The binder covers a patch of the gammaproteobacterial UPF0235 protein ENI68_04025 where a β-strand runs into a short loop. A helix carrying arginines flanks this strand, and a short helical turn and a glutamate on another strand complete the surface.

Target sequence: MTGATFYYWQGKTLVLRLHVQPRASRDEFCGLYGDSLKVRITAPPADGKANRHLRKYLATVFQVPTSRVNLLRGASSRSKQFTIENPRQLPGAIQPPNLKPRA

Starting design, a minibinder of 75 residues: SEEAADAIENIRLLAATYRAARARGDTNNAAEVREALRRFLERRGLMDPEKAPGLSPAQREEVARFIREFLERPQ

All structures and binding outcomes here come from computation, and none from measurement.

The binder's first helix supplies D6, E9 and N10, which meet the target's strand and loop between N70 and A75. E9 also reaches the target's flanking helix, as do L13 and T17. From the binder's second helix, A36 rests against target S67, R39 pairs with target E85, and R44 hydrogen-bonds to the backbone of target L72. Each step makes a substitution in the parent, meaning the best design so far, and is judged against it.

## Step 1: R39K

R39K, in the binder's second helix, reduces predicted binding. The arginine forms a salt bridge with target E85, whereas lysine makes no lasting contact. Since both are positive, charge alone seems insufficient, and arginine's longer reach and forked guanidinium group may be what secures the pairing. The starting design remains the parent.

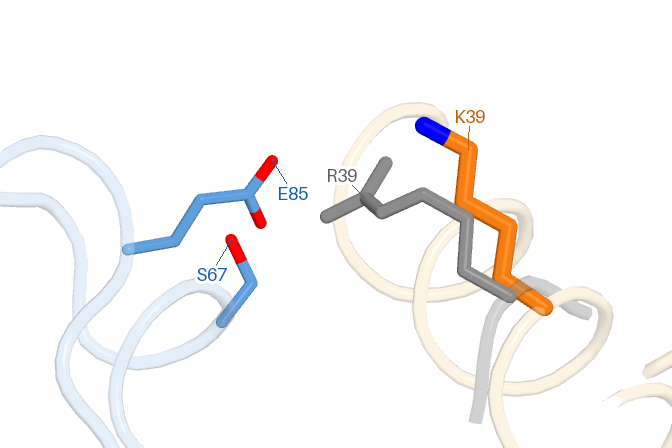
R39K beside target S67 and E85, with the old side chain in gray, the new one in orange and target residues in blue. Each close-up shows one of several predicted models, with close polar atoms joined by dashes; some don't hold up in repeat predictions, and the text doesn't count them.

## Step 2: A16G

A16G, in the first helix, outperforms the parent in silico. Neither alanine nor glycine holds a steady contact with the target, so the contacts do not explain the gain. Glycine usually destabilizes a helix, though removing a methyl group could let neighboring residues settle differently. A16G is carried forward.

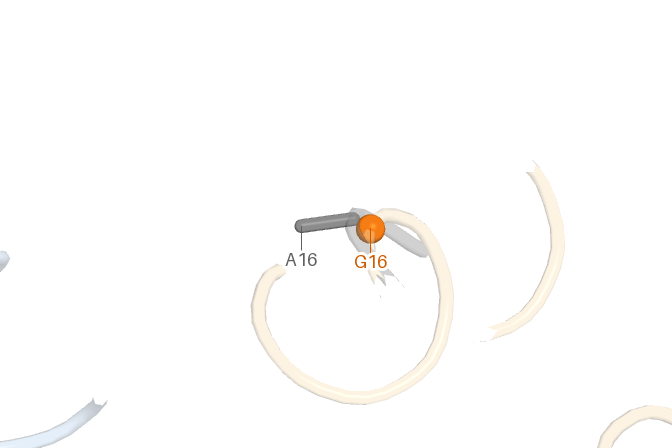
A16G, with no target residue near enough to be drawn.

## Step 3: E9Y

With E9Y in the first helix, predicted affinity is far lower. The glutamate hydrogen-bonds to target N51 and lies against L71 and A75, linking the target's helix, strand and loop. The tyrosine variant cannot be placed reliably on the target, perhaps because a rigid ring cannot reproduce that fit. E9 stays.

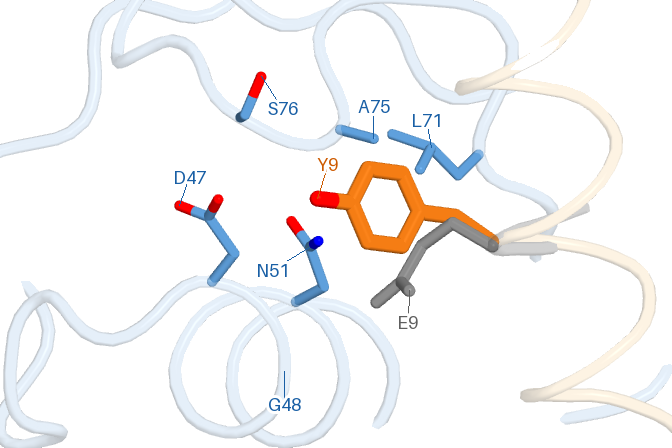
E9Y laid onto the parent's pose, with target D47, G48, N51, L71, A75 and S76.

## Step 4: D6E

D6E, also in the first helix, is expected to hurt badly. The aspartate sits against target R73 and hydrogen-bonds to the backbone of G74 and A75; with glutamate, no dependable binding arrangement emerges. Backbone groups have little freedom to follow a partner, so one extra methylene may carry the carboxylate out of position. The parent keeps D6.

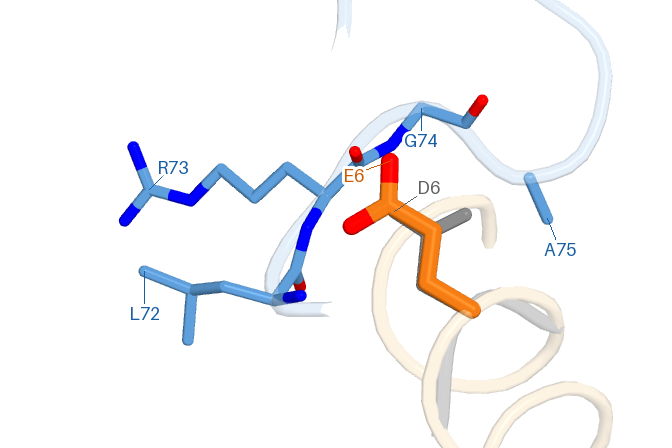
D6E overlaid on the parent's pose, beside target L72, R73, G74 and A75.

## Step 5: E9M

Predicted binding is greatly reduced by E9M, and the substitution is dropped. Methionine could in principle preserve the glutamate's nonpolar contact with target L71 and A75, but it is a poor hydrogen-bond partner for N51. The variant's placement is uncertain, which suggests that a flexible chain of similar size is not enough.

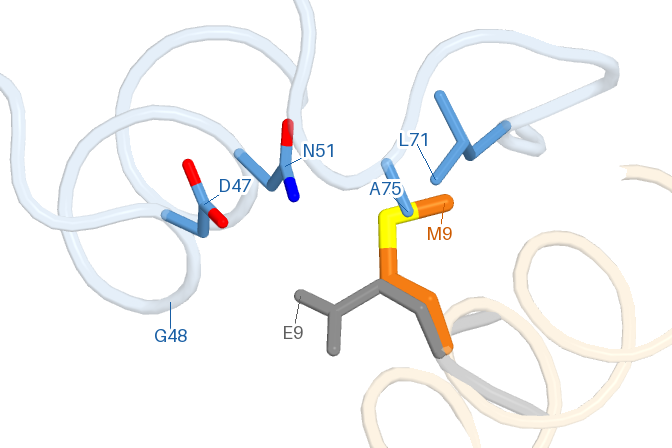
E9M in the parent's pose, among target D47, G48, N51, L71 and A75.

## Step 6: R39N

R39N underperforms the parent in silico. The salt bridge to target E85 disappears, and asparagine finds no stable partner in its place. It is neutral and probably too short to span the gap that arginine crosses. R39 is retained.

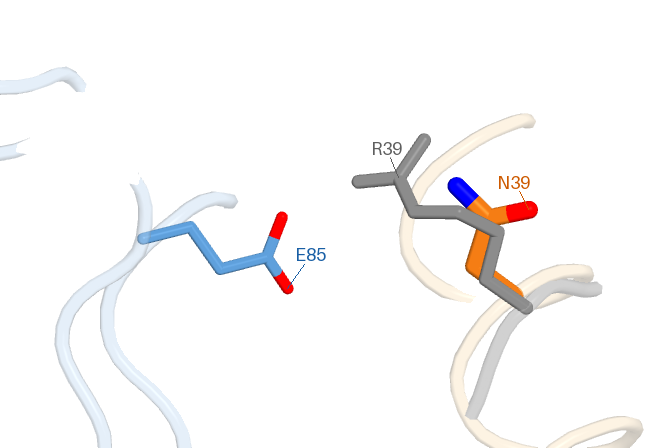
R39N shown with target E85.

## Step 7: R39H

R39H gives much lower predicted affinity and is set aside. Histidine only grazes target E85, where arginine makes a salt bridge. Its short, mostly uncharged side chain is a plausible cause, although the contacts do not show why it fares worse than lysine or asparagine.

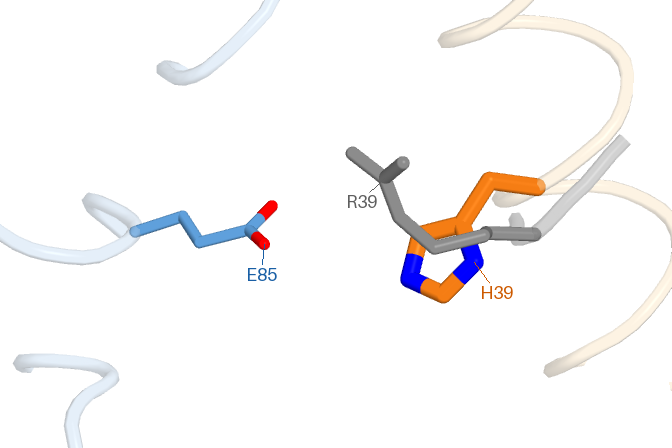
R39H next to target E85.

## Step 8: N10M

N10M, in the first helix, sharply reduces predicted binding. The asparagine nestles against target N70 and L71, hydrogen-bonding to N70 and to the backbone of L71. Methionine has no amide to make those bonds, which may be why the variant finds no convincing position on the target. The parent is unchanged.

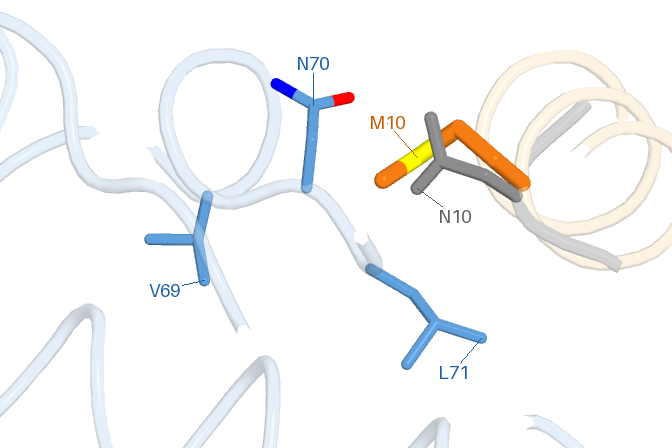
N10M laid onto the parent's pose, alongside target V69, N70 and L71.

## Step 9: A5L

A5L, near the start of the first helix, underperforms by a wide margin in silico. The alanine only brushes target A75, yet with leucine the modelled complex becomes unreliable. A branched side chain may crowd the target's loop, so a light contact need not mean spare room. A5 stays.

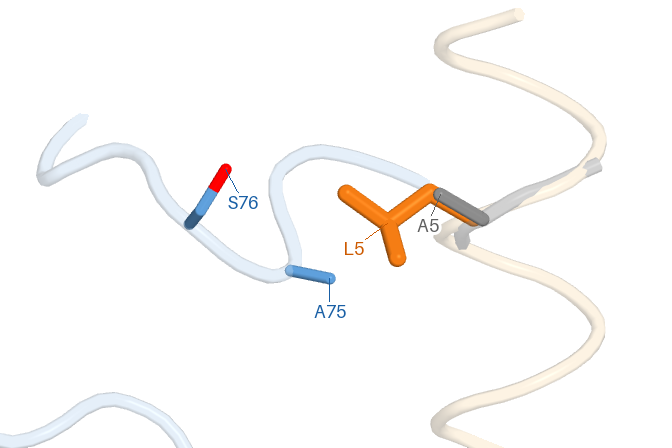
A5L overlaid on the parent's pose, near target A75 and S76.

## Step 10: N10Q

Predicted affinity is far lower with N10Q, so the parent keeps N10. Glutamine has the same amide that asparagine offers to target N70 and the L71 backbone, but the variant lacks a trustworthy docking position. Taken with N10M, this suggests that the strand needs an amide held at asparagine's shorter reach.

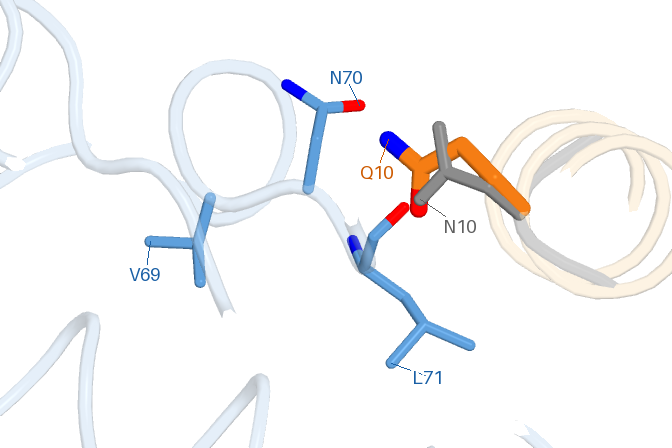
N10Q in the parent's pose, with target V69, N70 and L71.

## Step 11: L14F

L14F, in the first helix, is expected to hurt severely and is not kept. The leucine makes only glancing contact with target R55, S67 and N70. With phenylalanine, it is unclear how the binder would sit. A broad, flat ring may not fit the space that leucine occupies.

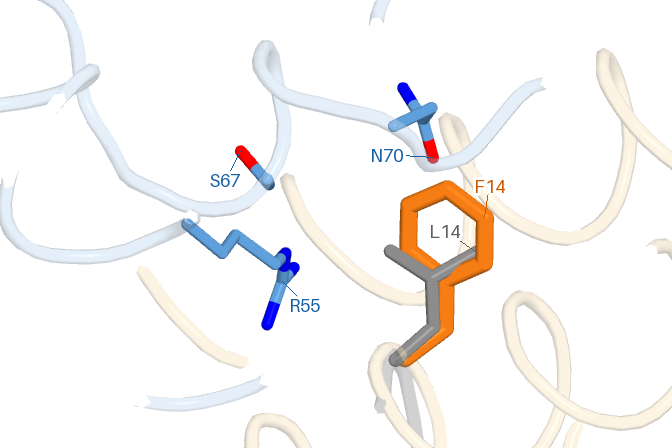
L14F laid onto the parent's pose, near target R55, S67 and N70.

## Step 12: E9R

E9R leaves predicted binding much reduced. The glutamate's hold on target N51, L71 and A75 gives way to a poorly defined complex. Arginine is longer, reverses the charge and donates hydrogen bonds where glutamate accepts them, and any of these could spoil the fit. E9 remains.

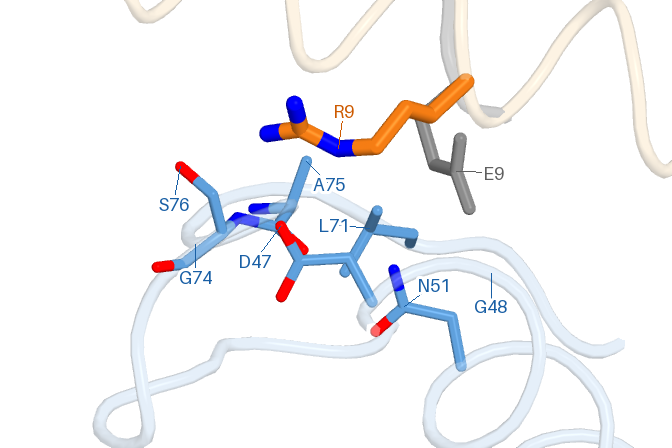
E9R overlaid on the parent's pose, with target residues including D47, N51, L71 and A75.

## Step 13: E9N

In silico, E9N heavily underperforms the parent and is discarded. Asparagine can form hydrogen bonds, but it may be too short to reach target N51 while lying against L71 and A75, and no reliable bound arrangement is found. Together with tyrosine, methionine and arginine, it points to a need for glutamate's combination of length and carboxylate.

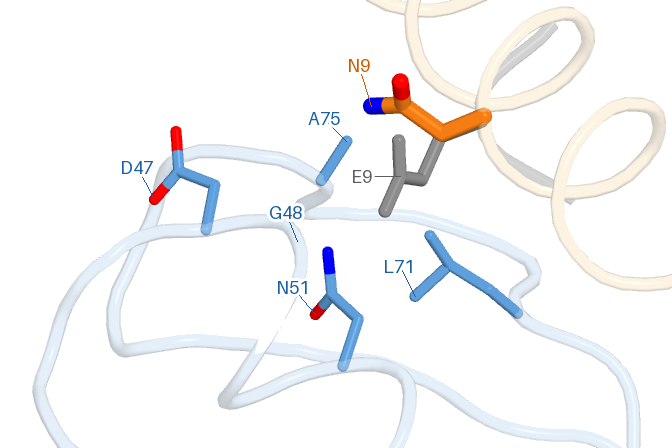
E9N in the parent's pose, beside target D47, G48, N51, L71 and A75.

## Step 14: L14Y

With L14Y, predicted affinity is much lower. Leucine's faint contacts with target R55, S67 and N70 are exchanged for an uncertain placement of the whole binder. Tyrosine's hydroxyl brings no evident rescue despite these polar neighbors, so the ring it shares with phenylalanine is the likely difficulty. L14 is retained.

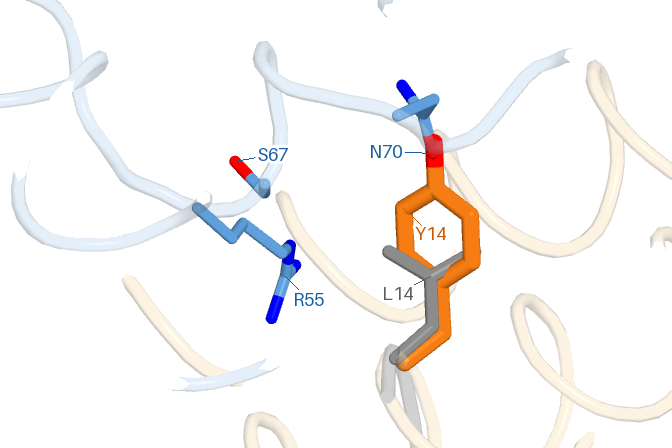
L14Y laid onto the parent's pose, with target R55, S67 and N70.

## Step 15: N29E

N29E, in the second helix, improves predicted binding. Neither residue has a persistent contact with the target, so no direct interaction accounts for the result. Glutamate generally suits helices better than asparagine, and its charge may complement this arginine-rich surface from a distance, but both ideas are conjecture. N29E joins A16G in the parent.

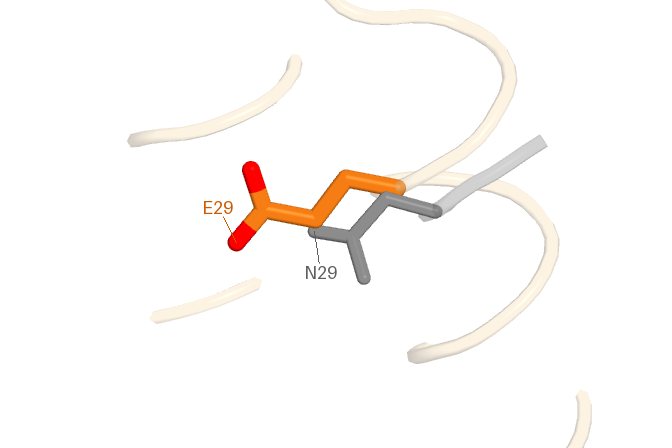
N29E, with no target residue close enough to appear.

## Step 16: F40D

F40D, in the second helix, is expected to hurt greatly and is not adopted. The phenylalanine lightly touches target N70, whereas the variant binds in a different modelled pose, with the aspartate skimming target D47 and G48. Replacing a large nonpolar ring with a small charged group may disturb the packing that positions the binder's helices.

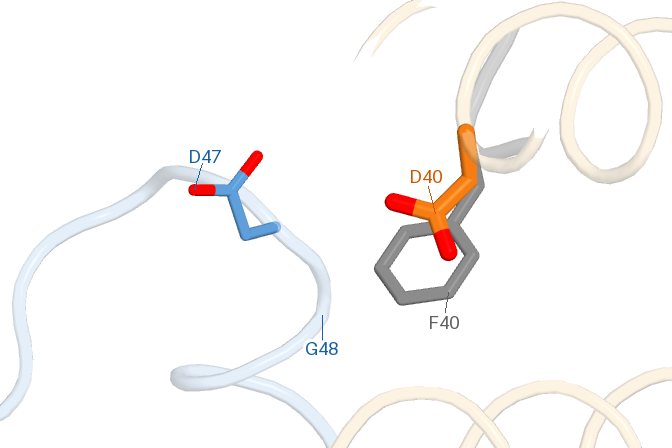
F40D with the parent laid onto the new pose, near target D47 and G48.

## The resulting design

The best design overall carries A16G and N29E: SEEAADAIENIRLLAGTYRAARARGDTNEAAEVREALRRFLERRGLMDPEKAPGLSPAQREEVARFIREFLERPQ

Its predicted binding is greatly improved over the start, and its interface is modelled with confidence. The starting contacts persist, except for the bond from binder R44 to target L72. Binder E3 now forms a salt bridge with target R73, binder R43 joins R39 at target E85, and the backbone of binder L13 hydrogen-bonds to target R55. These shifts cannot be assigned to either substitution alone.

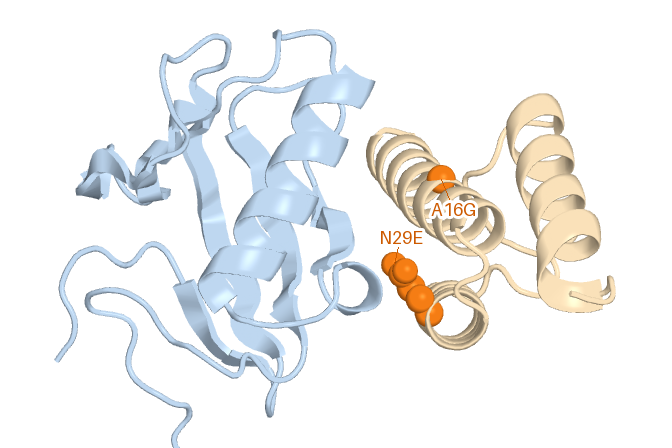
The whole final complex, with the target in pale blue, the binder in pale orange and the side chains that differ from the start as orange spheres.

## What this target wants

The predictions favor precisely sized polar side chains on the binder's first helix: aspartate at position 6 for the target's loop backbone, glutamate at 9 for target N51, and asparagine at 10 for target N70 and L71. On the second helix, they favor arginine at 39, opposite target E85. Binder E3, L13, T17, A36 and R43 round out the modelled interface, though alternatives there are untested. Glycine at 16 and glutamate at 29 are expected to help without steady contact.

The predictions argue against lengthening binder D6 or N10, even with the same functional group, and against replacing E9 or R39. Binder positions that scarcely meet the target also need care: the favored design keeps position 5 small, avoids aromatic rings at 14, and retains phenylalanine over aspartate at 40.